# Fitting a minibinder to a charged, loop-rich surface

How does a small helical protein grip a site where acids and bases sit side by side, among loops that expose both greasy side chains and bare backbone? Any charge it brings may meet an opponent as well as a partner. That is the problem posed by 2-amino-4-hydroxy-6-hydroxymethyldihydropteridine pyrophosphokinase from Bacteroidota.

Target sequence: MNTAYLLAGSNMGNRTAYLQQATKVIEEQCGSIIARSHIYETAAWGILDQPSFYNQAFAVQTSLTPEHLMQNLLHIEAMIGRKRVQKMGPRIIDLDILLVDDLVINTSLLTVPHRHLTERRFALTPLAEIAPHLIHPVAHKTIAELLAECGDRLGVERLDGV

Starting binder, 93 residues: RRREIERRFKELAEEFLDEIEEEYPDPEFDYLLKELEKAFEEALGEFFETGSIEEAAREFDELFNDGNFTEEQLELAERARNRGIEILEEVLR

In silico complex, binder last:
């Protein structure tokens, strides 16, 4: 039994509804959601003419191996509508594993901790809400410390009432 | 000018990504394909921020350094890296 910390993102359509749909399928196919952050809004990085992202972090207790969890998340993305006209465009839903307990995994099926976690305010902000004291097993710092040190200048705003 | 570079890059990257998706339909490539899509977007963003093709190419280099990919997956990742650099050089001409 592991605690996996996930990030769900959406910058297309009814973003809140897609995040809610992903939550329900995660509970059906991956494990119990034991914590969830508020939804946070940030601009799409580096891309003109795309809507802002809504991002939300989750803590999930799962009996799946990290690799099977990743495979299920990829399947959930496909089910909800990852298919789009352009691969280089907005995403209906994007599901990433940020951390799984203190595991360090580098396989053909996934990398954990997420290789950009320490550099991304849009991931650290919601994660710090639900797990500020969790220690990143490579950086040897808490999520709260990583967020405080993060040099990413892209704004991240919490959404009220969601 | 920036809008034109972005449009051409996205068009050429999309063509490559479509081609490799058809070439590699086995689910064992799904994670790598997702990571490649992100790497193309991140490379474009890094290029606009730094003006450096070398800095942009680092987004692809992290794929080699962060995973124990199979030999076939490493070949695909290297193809993607080379194509990303080629596209950046082309759209800047």
């Amino acid at each position: 039994m592991n605690t996996a910390y996930l990030l769900a993102g959406s910058n297309m359509g009814n973003r809140t509804a897609y995040l809610q749909q992903a939550t329900k399928v995660i509970e059906e196919q991956c494990g119990s959601i034991i914590a969830r952050s508020h939804i946070y809004e940030t601009a799409a990085w580096g891309i003109l003419d795309q809507p802002s992202f809504y991002n939300q972090a989750f803590a999930v207790q799962t009996s799946l191996t990290p690799e099977h969890l990743m495979q299920n998340l990829l399947h959930i993305e496909a089910m909800i509508g990852r298919k789009r006209v352009q691969k280089m465009g907005p995403r209906i839903i994007d599901l990433d594993i940020l951390l799984v307990d203190d595991l360090v995994i580098n396989t053909s099926l996934l990398t954990v901790p997420h290789r950009h976690l320490t550099e991304r305010r849009f991931a650290l902000t919601p994660l710090a809400e639900i797990a500020p004291h969790l220690i990143h097993p490579v950086a040897h710092k808490t999520i709260a410390e990583l967020l405080a040190e993060c040099g990413d200048r892209l704004g991240v705003e919490r959404l009220d009432g969601v | 000018r920036r809008r034109e570079i972005e449009r051409r890059f996205k068009e050429l990257a999309e063509e490559f990504l479509d081609e490799i998706e058809e070439e590699y339909p086995d689910p064992e490539f799904d994670y790598l394909l997702k990571e490649l899509e992100k790497a193309f977007e991140e490379a474009l963003g890094e290029f606009f921020e730094t003006g450096s093709i070398e800095e942009a190419a680092r987004e692809f280099d992290e794929l080699f350094n962060d995973g124990n990919f199979t030999e076939e997956q490493l070949e695909l990742a290297e193809r993607a890296r080379n194509r990303g650099i080629e596209i950046l050089e082309e759209v800047l001409r």

All structures and outcomes here are predictions, with no affinity measurements behind them. Each round makes changes to the template, the best binder so far, and is judged against it.

## Round 1: glutamate 14 to aspartate, glutamate 37 to tyrosine, glutamate 59 to aspartate

Problem: Predicted gain, loss or no change from these substitutions?

Solution: Essentially no change, so the template stays. On helix 1, the shorter Asp14 keeps a hydrogen bond to the target backbone at Met88 but loses the one at Lys87. On helix 2, Tyr37 still rests against target Lys87 but gives up a salt bridge to Arg84. Position 59 was only marginally involved.

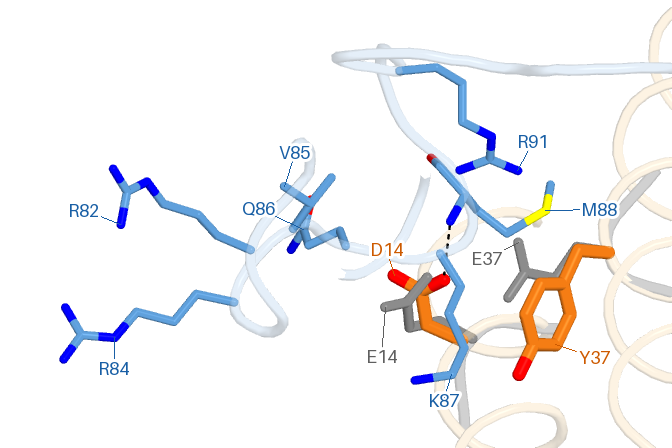
Glutamate 14 to aspartate and glutamate 37 to tyrosine, with old side chains gray, new ones orange, and target residues including Arg84, Lys87 and Met88 blue. Each close-up shows one of several predicted models, with close polar atoms joined by dashes; only those that persist from model to model count as bonds in the text.

## Round 2: glutamate 6 to tryptophan, glutamate 42 to histidine, aspartate 66 to leucine

Problem: Do these changes sacrifice predicted binding strength?

Solution: Yes, predicted strength falls, and they are dropped. Trp6 still touches target Ile47 and Leu48 but loses the hydrogen bond to the latter's backbone. His42 replaces a salt bridge to target Arg120 with a hydrogen bond. New packing of Leu66 against target Thr111 and Arg115 apparently cannot compensate.

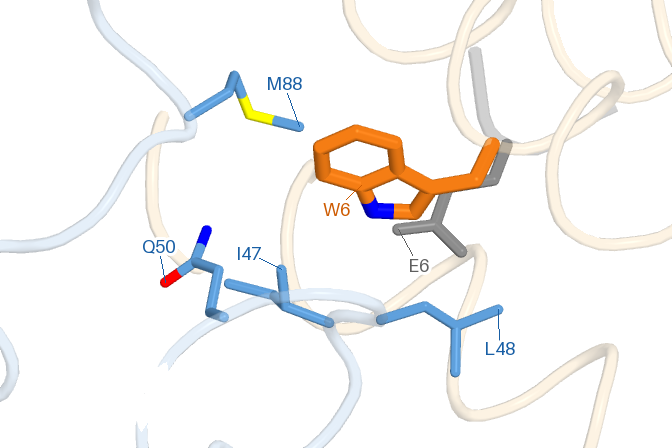
Glutamate 6 to tryptophan, beside target Ile47 and Leu48.

## Round 3: glutamate 28 to glutamine, tyrosine 31 to glutamine, phenylalanine 69 to tyrosine

Problem: Is this variant predicted to be the better binder?

Solution: No, it is predicted far worse and discarded. It cannot be placed reliably on the target. In the template, Tyr31 on helix 2 lies against target Met70, Leu109 and Leu110 and hydrogen-bonds to the Thr111 backbone. Taking its ring off that hydrophobic patch is a plausible cause, though the other changes may contribute.

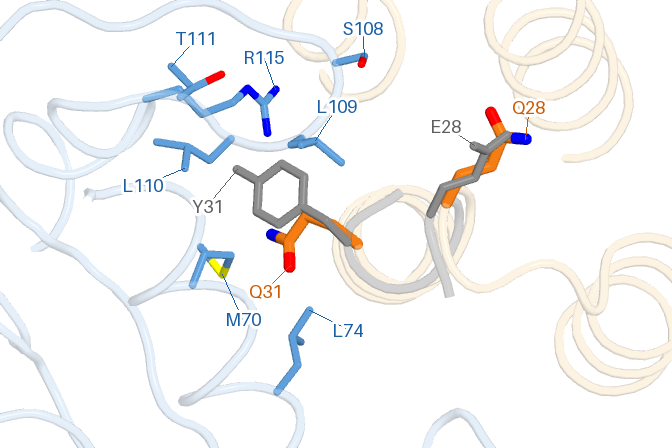
Tyrosine 31 to glutamine and glutamate 28 to glutamine, near target Met70, Leu109 and Leu110.

## Round 4: aspartate 18 to tyrosine, tyrosine 31 to isoleucine, asparagine 68 to threonine

Problem: Gain, loss or no change in modelled binding?

Solution: A large predicted loss, and the template stands. Again no dependable complex emerges. Isoleucine lacks tyrosine's reach and hydroxyl, so being hydrophobic may not suffice at position 31. However, the variant also removes the charge that paired Asp18 with target Lys87.

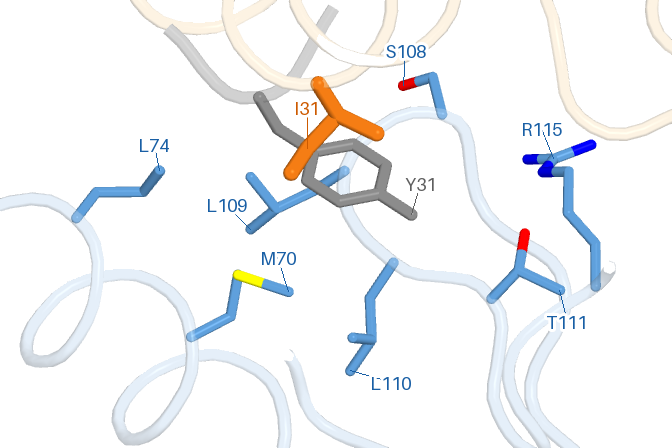
Tyrosine 31 to isoleucine, with target Met70, Leu109, Leu110 and Thr111.

## Round 5: glutamate 6 to aspartate, lysine 10 to histidine, glutamate 49 to aspartate

Problem: Does this trio cost computed binding strength?

Solution: Yes, computed binding weakens, so none is kept. Asp6, one carbon shorter, only grazes target Ile47 and loses the Leu48 backbone bond, suggesting that length matters here. His10 preserves contact with target Met88, while Asp49 sheds a faint contact with target Trp45.

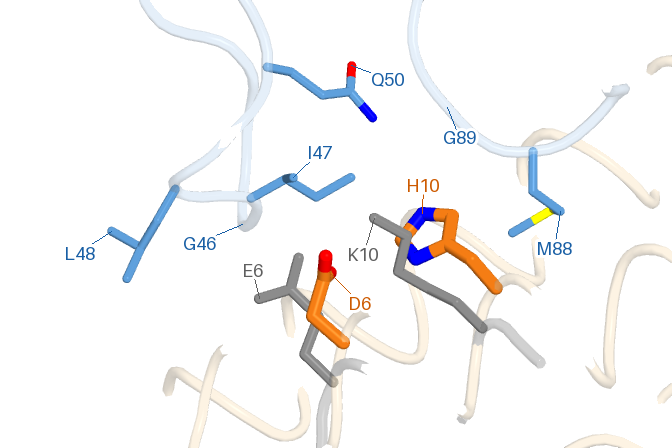
Lysine 10 to histidine and glutamate 6 to aspartate, near target Ile47, Leu48 and Met88.

## Round 6: glutamate 14 to serine, glutamate 42 to tyrosine, aspartate 66 to serine

Problem: Is this combination expected to bind better?

Solution: Yes, it is predicted better and becomes the template. Tyr42 on helix 2 gives up the salt bridge to target Arg120 but touches both Trp45 and His116, ring-shaped neighbours that may suit an aromatic residue. Ser14 retains the bond to the target's Lys87 backbone, and Ser66 stays peripheral. Binder Glu37 also gains bonds to target Arg91 and the Met88 backbone. No single change can take the credit.

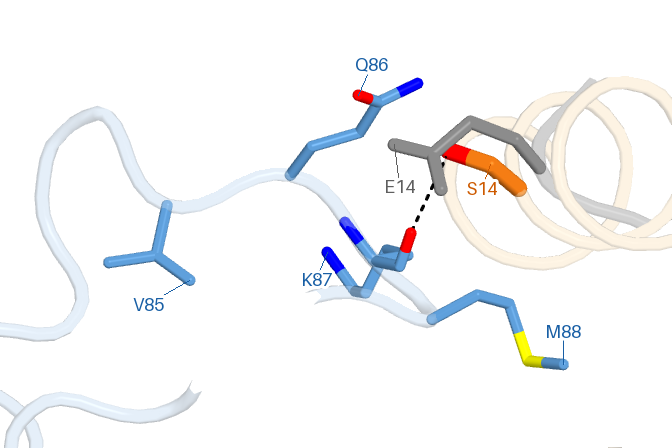
Glutamate 14 to serine, beside target Gln86, Lys87 and Met88.

## Round 7: serine 14 to aspartate, glutamate 37 to glutamine, tyrosine 42 to phenylalanine

Problem: Do these changes bring a predicted gain, a loss or neither?

Solution: A predicted loss, leaving the template as it is. Neutral Gln37 forfeits the salt bridge to target Arg91, and Phe42 reaches target Trp45 but no longer His116. Either loss might outweigh the bond that Asp14 adds to the target's Met88 backbone.

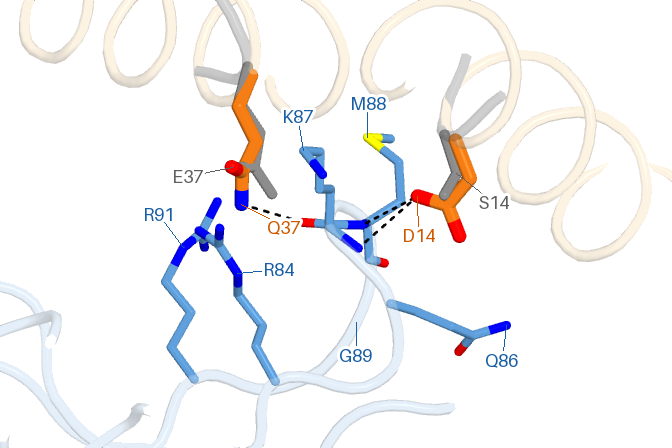
Glutamate 37 to glutamine and serine 14 to aspartate, with target Lys87, Met88 and Arg91.

## Round 8: leucine 17 to alanine, leucine 32 to asparagine, glycine 67 to tyrosine

Problem: Does this set sacrifice modelled binding strength?

Solution: Yes, modelled strength drops sharply, and the set is rejected. No convincing binding position is found. Alanine probably cannot replace the packing of Leu17 against target Lys87 and Met88. Leu32 and Gly67 had little or no target contact, so any harm there may come through the binder's fold.

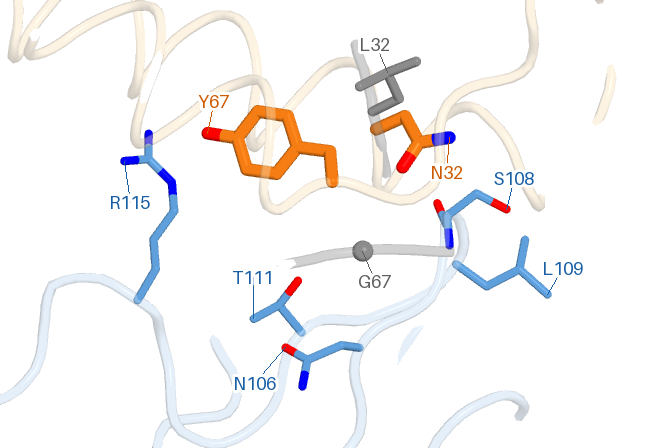
Glycine 67 to tyrosine and leucine 32 to asparagine, laid onto the template's pose near target Asn106, Leu109 and Arg115.

## Round 9: arginine 3 to isoleucine, glutamate 6 to arginine, lysine 34 to tyrosine

Problem: Is this variant predicted to outdo the template?

Solution: No, it is predicted far worse and set aside. Its placement is uncertain, so only the old contacts offer clues. Lys34 on helix 2 pairs with three target acids, Glu77, Asp94 and Asp96, whose charge tyrosine cannot balance. The changes also remove the salt bridge from Arg3 to target Asp49 and reverse the charge at position 6.

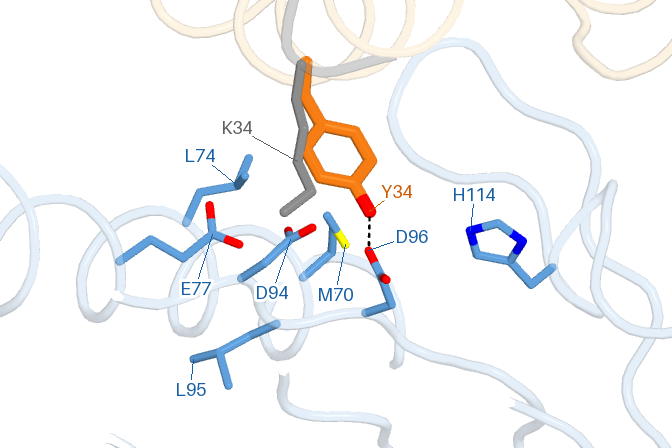
Lysine 34 to tyrosine, among target Glu77, Asp94 and Asp96.

## Round 10: glutamate 6 to glutamine, glutamate 62 to glutamine, phenylalanine 64 to glutamate

Problem: Gain, loss or no change in computed binding?

Solution: A computed gain, and all three enter the template. On helix 3, Glu62 only brushed target His116, whereas Gln62 hydrogen-bonds to it and to both the side chain and backbone of target Arg115. An amide donates as well as accepts hydrogen bonds, which may explain the fit. Binder Ser66 and Gln73 gain bonds to target Thr111 and Ser108, respectively. Gln6 keeps its bond to the target's Leu48 backbone and Glu64 makes no lasting contact, but their contributions cannot be separated out.

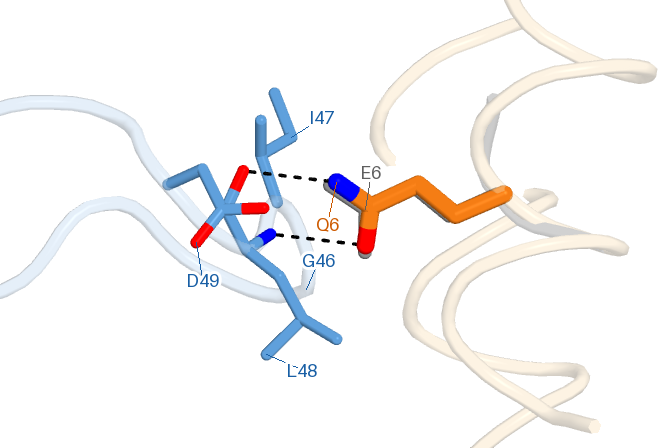
Glutamate 6 to glutamine, beside target Ile47, Leu48 and Asp49.

## Round 11: glutamine 6 to glutamate, lysine 34 to arginine, glutamate 41 to phenylalanine

Problem: Do these changes give up predicted strength?

Solution: Yes, predicted binding is weaker, and the template holds. Arg34 keeps salt bridges to target Glu77 and Asp96 but misses Asp94 and approaches the like-charged Arg82, so positive charge alone may not be enough. Phe41 finds packing against target Trp45 and Gln50 at the price of the Arg91 salt bridge. Glu6 regains its bond to the target's Asp49 backbone.

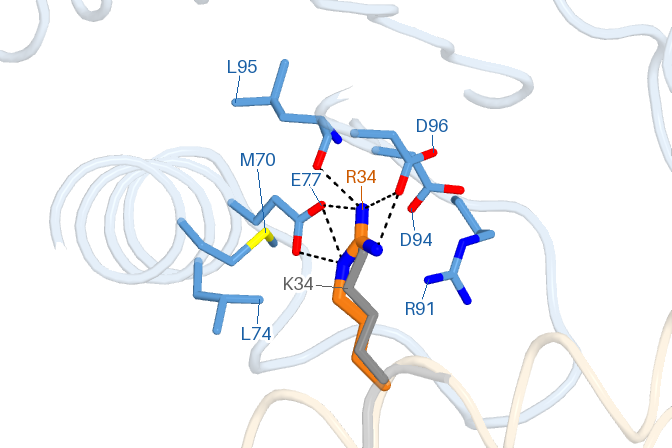
Lysine 34 to arginine, with target Glu77, Asp94 and Asp96.

## Round 12: phenylalanine 48 to methionine, glutamine 62 to arginine, phenylalanine 69 to threonine

Problem: Is this variant the better predicted binder?

Solution: No, it is predicted worse and goes no further. Arg62 trades the hydrogen bonds to target Arg115 and His116 for a salt bridge to Glu119, but may be repelled by nearby target Arg120. Thr69 scarcely reaches target Ser108, and Met48 has no stable target contact. Several helix 1 contacts disappear too.

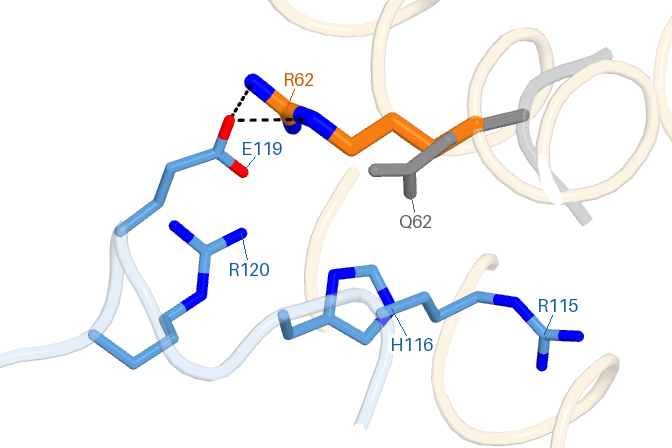
Glutamine 62 to arginine, near target Arg115, His116, Glu119 and Arg120.

## Round 13: leucine 17 to isoleucine, glutamate 37 to methionine, tyrosine 42 to aspartate

Problem: Predicted gain, loss or no change from this trio?

Solution: A large predicted loss, so nothing carries forward. Binder residues 17 and 9 both lose their hold on target Met88. Met37 touches that methionine but no longer bonds to its backbone or to target Arg91. Asp42 pairs with target Arg120 while abandoning Trp45 and His116. The damage is probably shared.

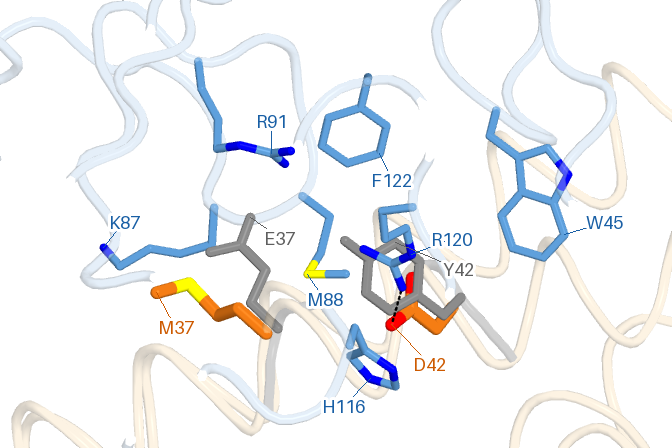
Glutamate 37 to methionine and tyrosine 42 to aspartate, with target Trp45, Met88, Arg91 and Arg120.

## Round 14: glutamate 15 to arginine, phenylalanine 69 to tyrosine, alanine 77 to isoleucine

Problem: Does this combination sacrifice expected binding strength?

Solution: No, expected strength improves, making this the template. The contacts do not explain why: Tyr69, in a loop, meets target Ser108 as phenylalanine did, and neither Arg15 nor Ile77 steadily touches the target. Its acceptance here does suggest that Tyr69 was not the main trouble in round 3.

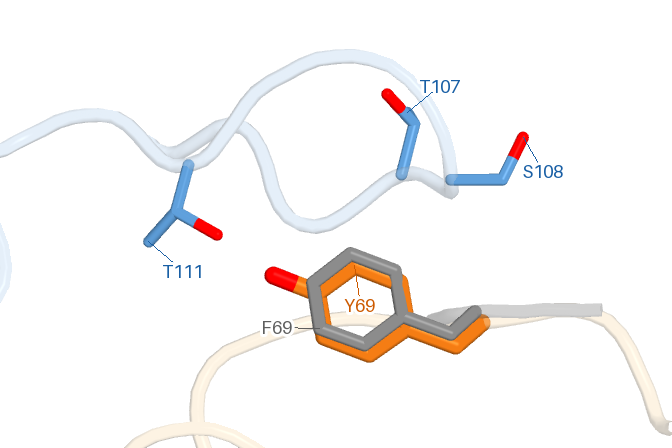
Phenylalanine 69 to tyrosine, beside target Thr107, Ser108 and Thr111.

## Round 15: serine 14 to aspartate, aspartate 30 to alanine, lysine 34 to histidine

Problem: Is this variant predicted to bind more tightly?

Solution: No, it is predicted worse, and the template remains. His34, shorter and mostly uncharged, makes a hydrogen bond to target Glu77 in place of lysine's salt bridges across the acidic cluster. That seems the likeliest cost, since Ala30 stays marginal and Asp14 still bonds to the target backbone.

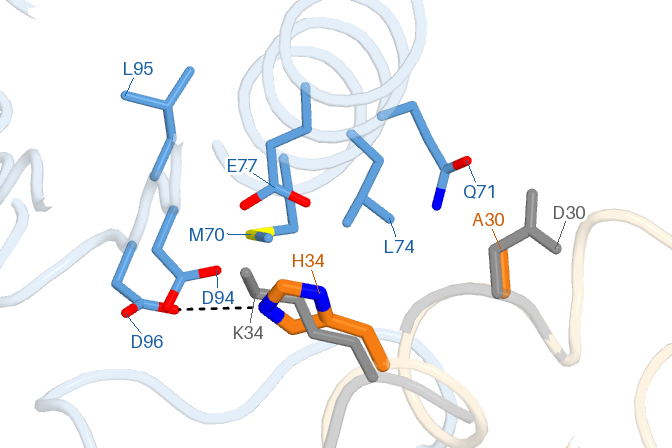
Lysine 34 to histidine and aspartate 30 to alanine, near target Leu74, Glu77, Asp94 and Asp96.

## Round 16: lysine 10 to arginine, tyrosine 42 to phenylalanine, glutamate 59 to arginine

Problem: Gain, loss or no change in predicted affinity?

Solution: A predicted loss, so the changes are dropped. Arg10 adds bonds to the target backbone at Leu48 and Met88, but binder Gln6 loses its own to Leu48. Phe42 again lets go of target His116. Arg59 pairs with target Glu119 while nearing Arg120, as in round 12. The new bonds apparently do not repay these costs.

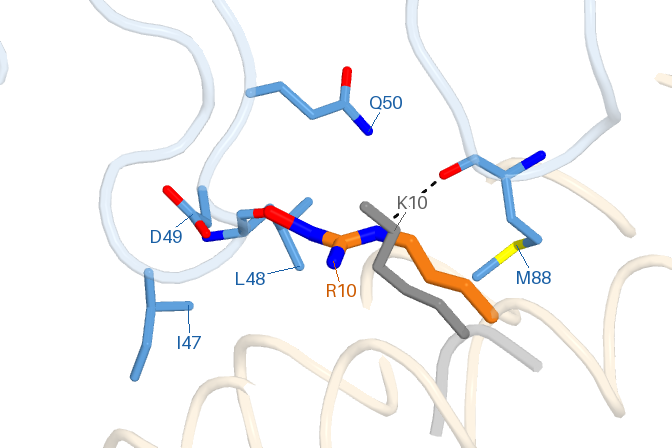
Lysine 10 to arginine, with target Leu48 and Met88.

## The resulting design

The best design comes from round 14 and is predicted to bind far better than the start. Its new residues are Gln6, Ser14, Arg15, Tyr42, Gln62, Glu64, Ser66, Tyr69 and Ile77.

Final sequence: RRREIQRRFKELASRFLDEIEEEYPDPEFDYLLKELEKAFEYALGEFFETGSIEEAAREFDQLENSGNYTEEQLELIERARNRGIEILEEVLR

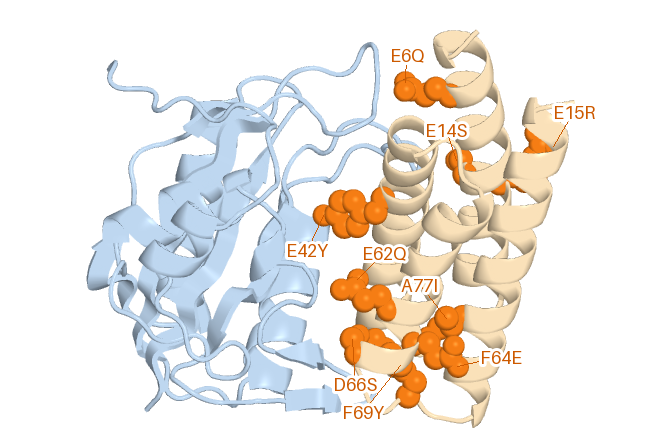
The whole final complex, with the target pale blue, the binder pale orange and side chains that differ from the start as orange spheres.

## What this target wants

Because changes came in threes, these preferences are inferences. On helix 2, the predictions favor lysine at 34 for the target's acidic cluster, tyrosine at 31 for its hydrophobic patch, acids at 37 and 41 for its Arg91, and tyrosine at 42 to span its Trp45 and His116.

On helix 1, they favor leucine at 17 against target Met88, with glutamine at 6 and serine at 14 bonding to exposed target backbone. On helix 3, glutamine at 62 suits target Arg115 and His116.

The predictions argue against replacing binder Tyr31 or Lys34, shortening residue 6, or removing the hydroxyl of Tyr42. They also disfavor arginine at 59 or 62, where reaching target Glu119 brings a positive charge close to target Arg120.